Engineer: The binder covers a surface formed by two of the target's helices, the loops beside them and the C-terminal tail. The target is a winged helix-turn-helix domain-containing protein from Faecalicoccus, possibly just one domain of it, and the binder is a 73-residue minibinder.

Target: MTQATKLLEYLKEHGAITEKQALSYLKIKRLSARIHDLRELGYEIETVYKTGENEYGKHRYVDKYRLKGEYK

Starting binder: MTDQELLDAILAWVDAPRDPSDLLDRIEQNVDRMSRRSLRLALNFLNMAERSGFASPQSRRLIRRIRRILASQ

Here is the predicted structure of the unmutated complex.
Amino acid sequence: MTQATKLLEYLKEHGAITEKQALSYLKIKRLSARIHDLRELGYEIETVYKTGENEYGKHRYVDKYRLKGEYK
Amino acid sequence: MTDQELLDAILAWVDAPRDPSDLLDRIEQNVDRMSRRSLRLALNFLNMAERSGFASPQSRRLIRRIRRILASQ
């Protein structure tokens, strides 16, 4: 089963995926690249951000990718 | 060809991009019987293939044909 297929099936079943889940469950190292591929095919996938803080101030980090709608 | 068969073939190509000629042939043979959803998916695939360096006279004809079908609906 291809990485793109595994990713799409996971998103359809669970609604969202994090980088940790993609690596641990699906063995996908470059989640953002695979998300880009699905977006080019027409899948509506939202990037959800969270805010973290370090010594340089507040920064936004990718929390998860969420499937908003299936391709039609 | 079913909507799912098309999707599976495209996802396999996306994971390991290569000469898409066989998939182009299958799309061309089925284009007049494809659902609107499959036509949009095929169009997106064709544009991806061109951006990936697999543009051909066949792919350009298919893009134009699919756009005409979608515009007529």

How do they fit together?

Analyst: All the structures and outcomes here are computed predictions, and none is a measurement. From the binder's first helix, Leu7, Ile10, Leu11, Val14 and Asp15 meet the target's N-terminal residues and its Asp37 and Leu41. From the third helix, Arg40, Leu41, Asn44, Met48 and Arg51 span target Glu40, Leu41 and Tyr71. Note that both chains have a Leu41.

Engineer: Each trial mutates the binder and is compared with the incumbent, the best design so far. How would Leu41→Ile change the interaction?

Analyst: It is predicted to weaken it greatly. The binder's leucine rests against target Leu41 and Tyr71, and its backbone hydrogen-bonds to Tyr71. Isoleucine only grazes target Leu41 and Tyr43. It is just as hydrophobic but branches closer to the backbone, so shape probably matters here.

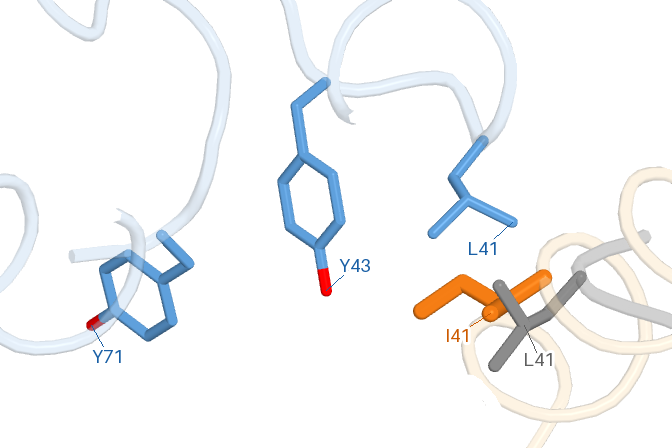
Leu41→Ile near target Leu41, Tyr43 and Tyr71, with the old side chain gray, the new one orange and target residues blue. These views use one predicted model apiece and draw its polar contacts as dashes; the discussion ignores those that don't recur across predictions.

Engineer: Is Arg37→Ala + Leu41→Ser favourable or unfavourable for binding?

Analyst: Very unfavourable, by prediction. The variant has no reliable placement on the target. Binder Arg37 only brushes target Tyr71, so losing the leucine's hydrophobic contacts is the likelier cause, though the two changes aren't separated.

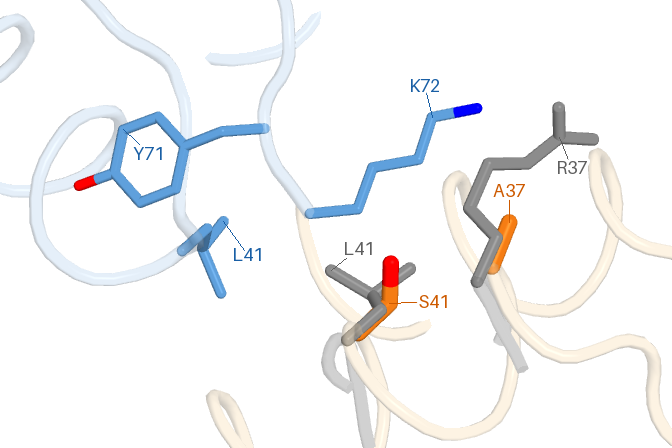
Arg37→Ala + Leu41→Ser, with target Leu41, Tyr71 and Lys72.

Engineer: Does Arg51→Leu push affinity up or down?

Analyst: Predicted affinity goes down. The arginine, on the binder's third helix, forms a salt bridge with target Glu40. Leucine is shorter and uncharged and finds no lasting contact, which suggests the charge pair is useful.

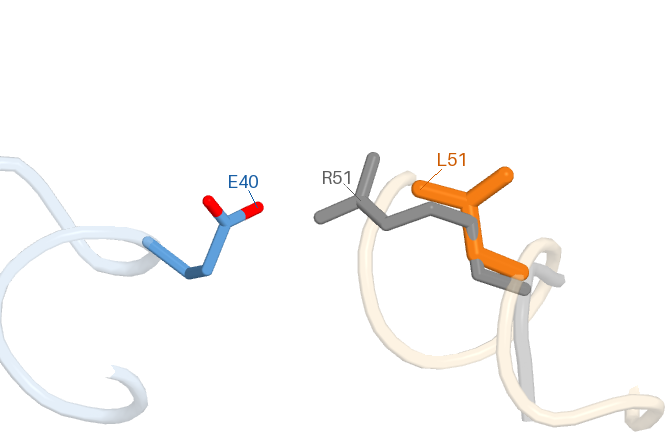
Arg51→Leu and target Glu40.

Engineer: I'm deciding whether to order Leu7→Lys + Leu41→Ala. Does it bind better or worse than the incumbent?

Analyst: Far worse in the prediction, with no dependable bound arrangement. Binder Leu7 lies against target Leu8, where lysine would bring a charge, while alanine removes most of the side chain that meets target Leu41 and Tyr71. Either could be responsible.

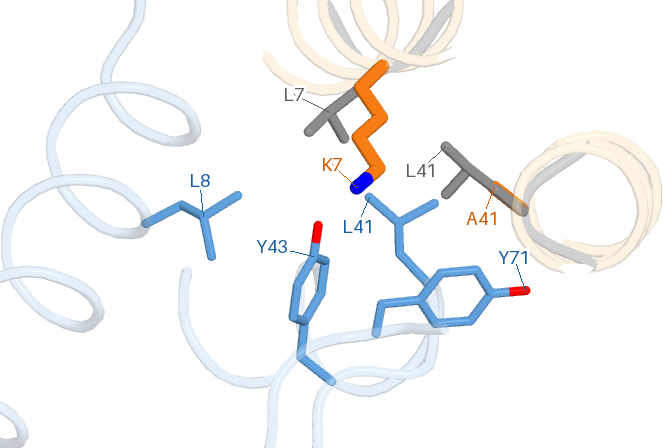
Leu7→Lys + Leu41→Ala laid onto the earlier pose, with target Leu8, Leu41, Tyr43 and Tyr71.

Engineer: Choose a label for Met48→Phe: beneficial, detrimental or neutral.

Analyst: Beneficial, as modelled. Methionine touches target Glu40 and Leu41, whereas the ring lies against Asp37 and Glu40. Binder Val14 also gains contact with target Leu41, while binder Leu41 loses it. Acidic side chains have nonpolar stems, and a broad, rigid ring may cover them well. This variant becomes the incumbent.

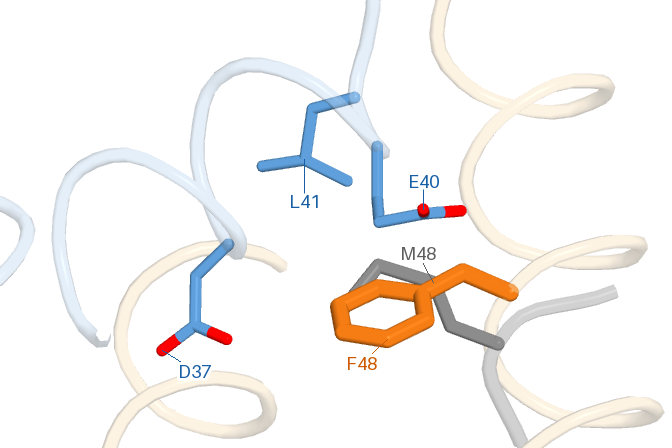
Met48→Phe, with target Asp37, Glu40 and Leu41.

Engineer: What would Asp15→Tyr do to the interaction?

Analyst: It is expected to weaken it severely, leaving the binder's position uncertain. The aspartate sits against target Thr2 and Gln3 and hydrogen-bonds to the Gln3 backbone. The start of a helix exposes backbone NH groups that suit a small, negative acceptor, and tyrosine is probably too bulky to serve.

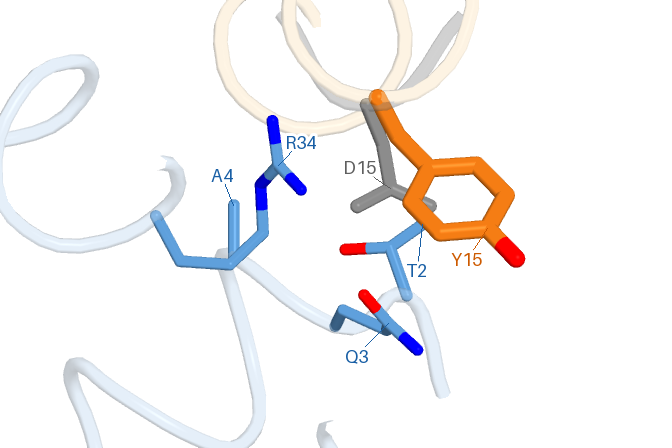
Asp15→Tyr laid onto the earlier pose, with target Thr2, Gln3, Ala4 and Arg34.

Engineer: Is Leu11→Met favourable or unfavourable?

Analyst: Neither; it looks neutral in the prediction. The binder's leucine contacts target Ala4 and Thr5. Methionine keeps Ala4, gives up Thr5 and reaches Leu8, Leu38 and Leu41. A flexible hydrophobic chain seems acceptable here, but the wider reach brings no clear gain, so Leu11 stays.

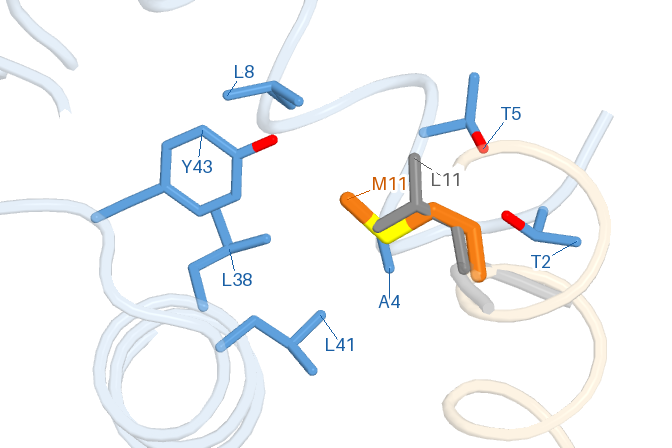
Leu11→Met among target Ala4, Thr5, Leu8, Leu38 and Leu41.

Engineer: Which way does Asp15→Asn + Arg37→Met move affinity?

Analyst: Down, as computed. Asparagine still touches target Thr2 but loses the hydrogen bond to Gln3. In the incumbent, binder Arg37 forms a salt bridge with target Glu70 and leans on Tyr71, and methionine keeps only the Tyr71 contact. Each mutation removes a charge and a polar interaction, so both may contribute.

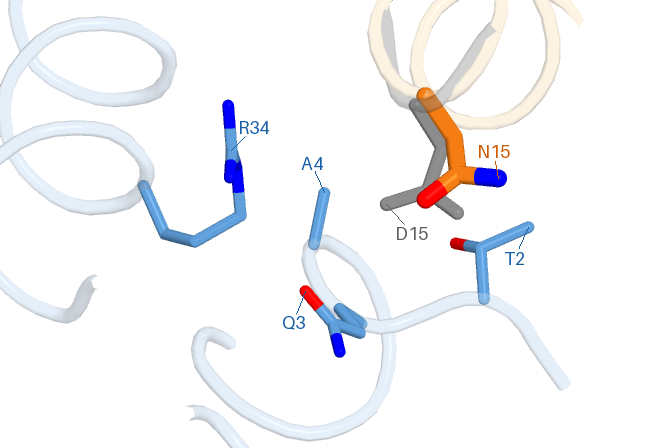
Asp15→Asn, with target Thr2, Gln3, Ala4 and Arg34.

Engineer: If I order Val14→Leu, should I expect better or worse binding?

Analyst: About the same predicted binding. Leucine keeps valine's contacts with target Asp37 and Leu41 and adds Ala4, and the two Leu41 residues touch again. There appears to be room for a slightly larger hydrophobic group, without a clear benefit. Val14 stays.

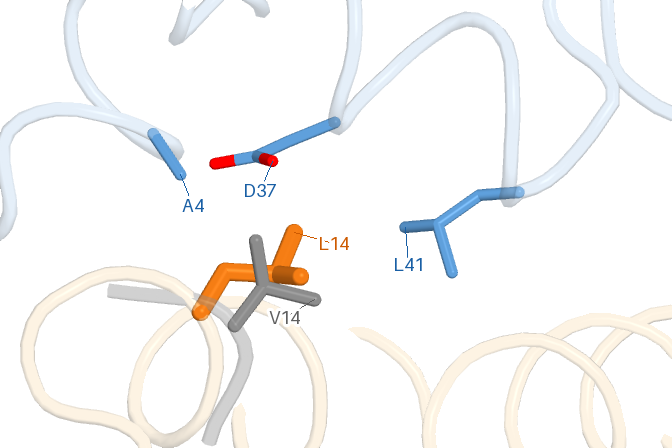
Val14→Leu, with target Ala4, Asp37 and Leu41.

Engineer: Which label fits Leu11→Glu + Val14→Leu?

Analyst: Strongly detrimental in the prediction, and no convincing complex emerges. Val14→Leu alone is neutral, which points to the glutamate. It would replace a hydrophobic contact at target Ala4 and Thr5 with a charge close to the target's leucines, where shedding water is probably costly.

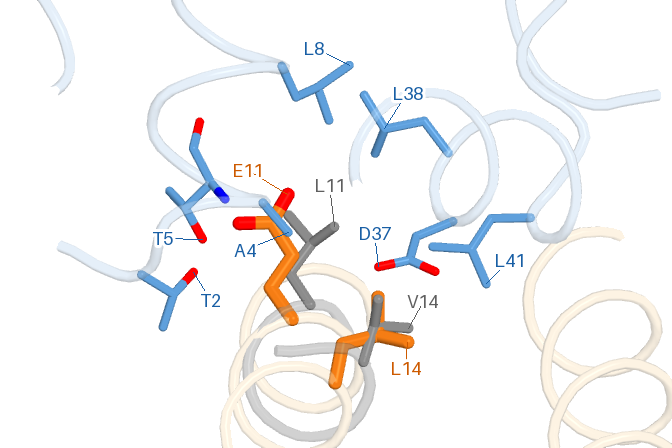
Leu11→Glu + Val14→Leu laid onto the earlier pose, with target Ala4, Thr5, Leu8, Asp37 and Leu41.

Engineer: How would Phe48→Leu affect the interaction?

Analyst: It would weaken it, by prediction. Leucine keeps target Glu40 but loses Asp37, and restored contact between the two Leu41 residues doesn't compensate. Since methionine also trails phenylalanine, hydrophobicity alone seems less useful here than a ring that reaches Asp37.

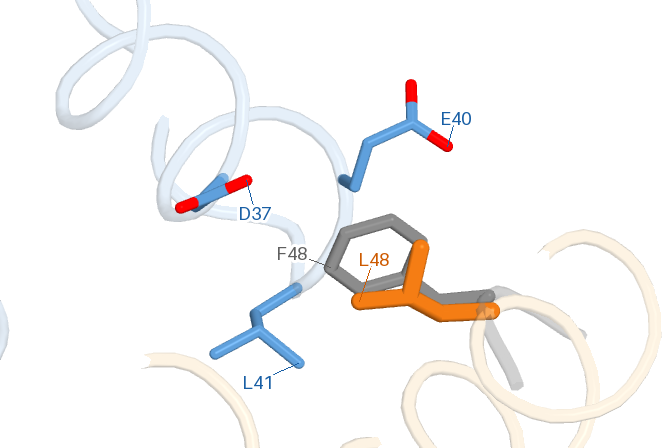
Phe48→Leu, with target Asp37, Glu40 and Leu41.

Engineer: Would you call Leu11→Met + Val14→Arg favourable or unfavourable?

Analyst: Highly unfavourable, as modelled, with the binding geometry unresolved. Methionine is tolerated alone, so arginine is the likely cause. Target Asp37 might seem a natural partner for it, but binder position 14 also faces target Leu41, and a long, charged chain may not fit there.

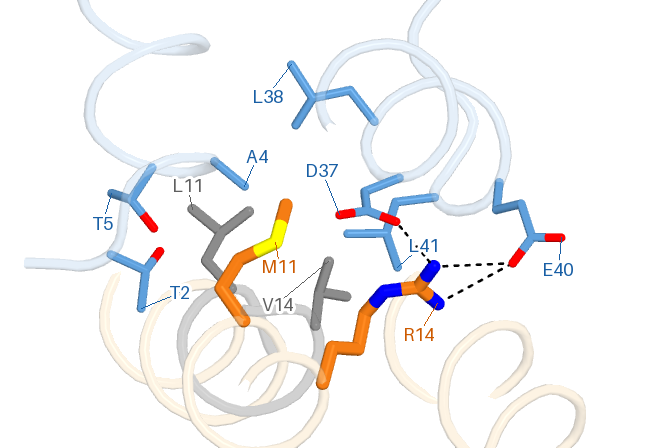
Leu11→Met + Val14→Arg, with target Ala4, Thr5, Asp37, Glu40 and Leu41.

Engineer: Does Val14→Gln + Asp15→Leu raise or lower affinity?

Analyst: Predicted affinity falls sharply, and the binder has no trustworthy placement. Glutamine would put a polar group by target Leu41, while the leucine side chain cannot hydrogen-bond to the target's Gln3 backbone. Both look mismatched, and this trial can't divide the blame.

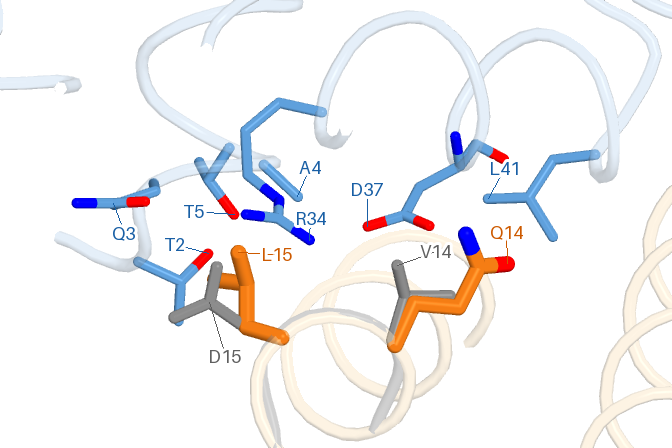
Val14→Gln + Asp15→Leu laid onto the earlier pose, with target Thr2, Gln3, Asp37 and Leu41.

Engineer: Suppose I order Leu11→Phe. Is it better or worse than the incumbent?

Analyst: Worse; predicted binding drops. The ring keeps target Ala4 and Thr5 and adds Leu8, Leu38, Leu41 and Tyr43, while binder Phe48 gains target Leu41. These contacts don't explain the decline. Perhaps a rigid ring crowds a space to which methionine can adapt.

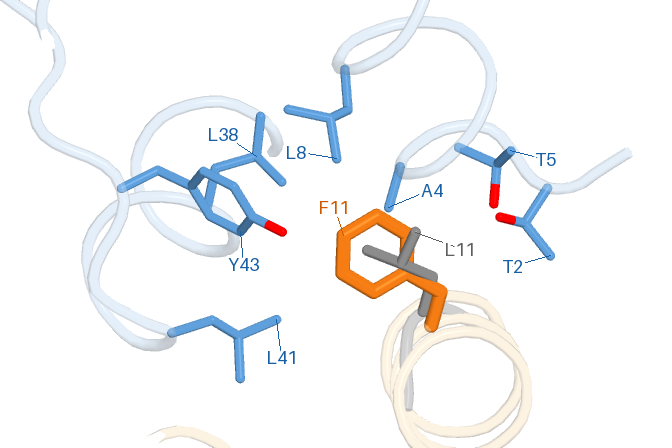
Leu11→Phe among target Ala4, Thr5, Leu8, Leu38, Leu41 and Tyr43.

Engineer: Is Asp3→Glu + Phe48→Tyr beneficial, detrimental or neutral?

Analyst: It is predicted to be beneficial. Binder Asp3 has no persistent contact, but the longer glutamate reaches target Tyr71 and hydrogen-bonds to it. Tyrosine keeps the ring against target Asp37 and Glu40, adds His36 and hydrogen-bonds to Asp37. Binder Arg37 also gains a hydrogen bond to the Tyr71 backbone. Either mutation could account for the gain, and both carry forward in the new incumbent.

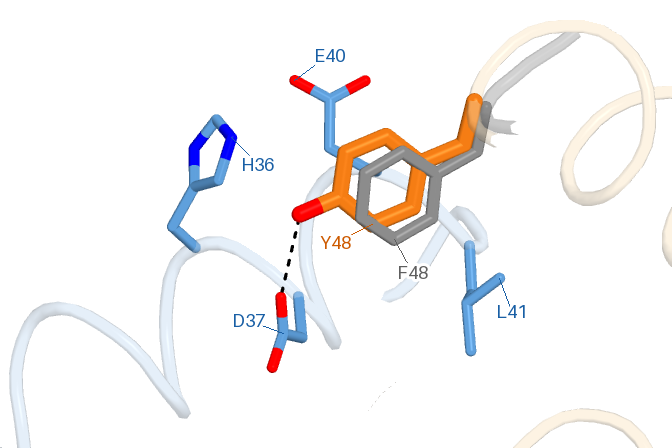
Phe48→Tyr, with target His36, Asp37, Glu40 and Leu41.

Engineer: How would Asp15→Ser + Leu41→Phe alter the interaction?

Analyst: It is computed to weaken it greatly, with no well-defined docking. Serine lacks aspartate's charge and may be too short to reach the target's Gln3 backbone, while phenylalanine may crowd target Tyr71. Their effects can't be told apart.

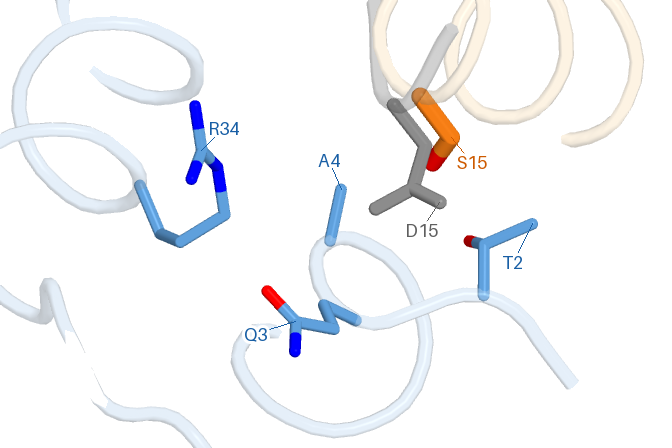
Asp15→Ser laid onto the earlier pose, with target Thr2, Gln3, Ala4 and Arg34.

Engineer: Is Leu41→Ile + Arg51→Tyr favourable or not?

Analyst: Very unfavourable, by prediction. Isoleucine does keep contact with target Tyr71, but binder Glu3 loses its hold on that residue. Tyrosine gives up the salt bridge to target Glu40 and finds no stable partner. Earlier single mutations at both positions also fare badly, so both changes plausibly contribute.

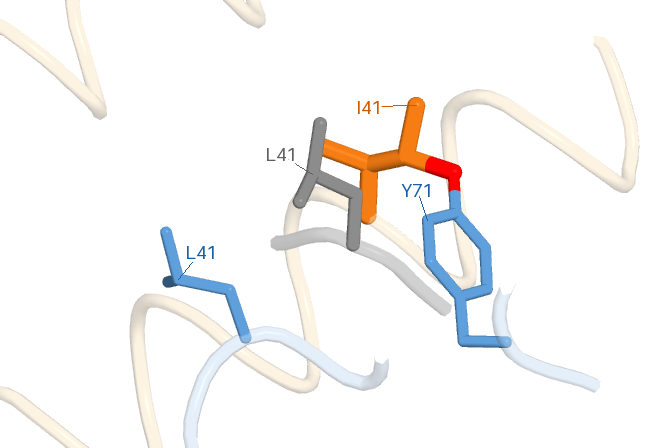
Leu41→Ile, with target Leu41 and Tyr71.

Engineer: Does Leu7→Phe + Asp15→Ser send affinity up or down?

Analyst: Far down in the prediction, and the binder's placement is unreliable. Binder Leu7 now only skims target Leu8, Tyr43 and Tyr71, but that needn't mean a ring fits. Serine again removes the aspartate, though neither mutation is tried alone.

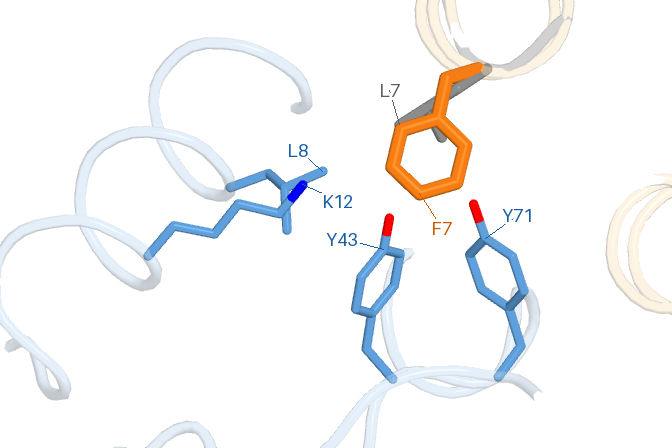
Leu7→Phe laid onto the earlier pose, with target Leu8, Lys12, Tyr43 and Tyr71.

Engineer: Which design is best overall?

Analyst: The incumbent, which differs from the start by Asp3→Glu + Met48→Tyr, the latter reached through phenylalanine. Its predicted binding is far better than the starting design's, and its interface is modelled with confidence.

Final binder: MTEQELLDAILAWVDAPRDPSDLLDRIEQNVDRMSRRSLRLALNFLNYAERSGFASPQSRRLIRRIRRILASQ

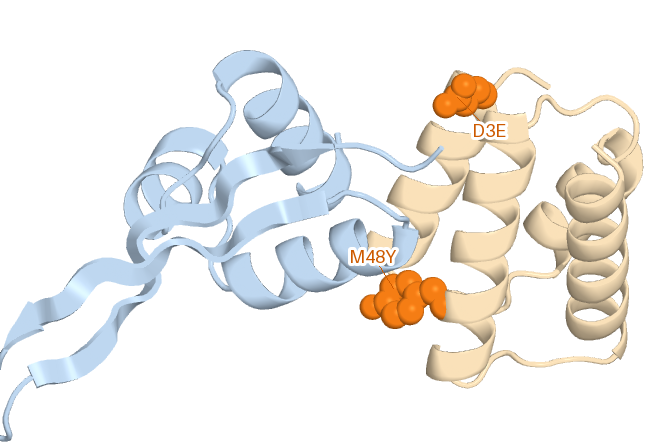
The final complex, with the target pale blue, the binder pale orange and the side chains that differ from the start as orange spheres.

Engineer: So what does this target want from a binder?

Analyst: The predictions favour a fitted hydrophobic centre with specific polar contacts around it. On the binder, that means leucine at 41 against target Tyr71, leucine or methionine at 11 by target Ala4, and valine or leucine at 14 by target Asp37 and Leu41. Position 48 favours an aromatic ring over target Asp37 and Glu40, with tyrosine in the best design alongside Glu3, which reaches target Tyr71.

They also favour keeping binder Asp15 at the target's Gln3 backbone and Arg51 paired with target Glu40. The case for binder Arg37, paired with target Glu70, and for Leu7 rests only on combined mutations. Binder Ile10 and Asn44 both meet target Leu41 but are never varied.

The predictions argue against charge at binder positions 11 and 14, phenylalanine at 11, and replacing Asp15, Leu41 or Arg51. Even isoleucine is a poor predicted substitute for Leu41, and touching more of the target does not by itself improve a design.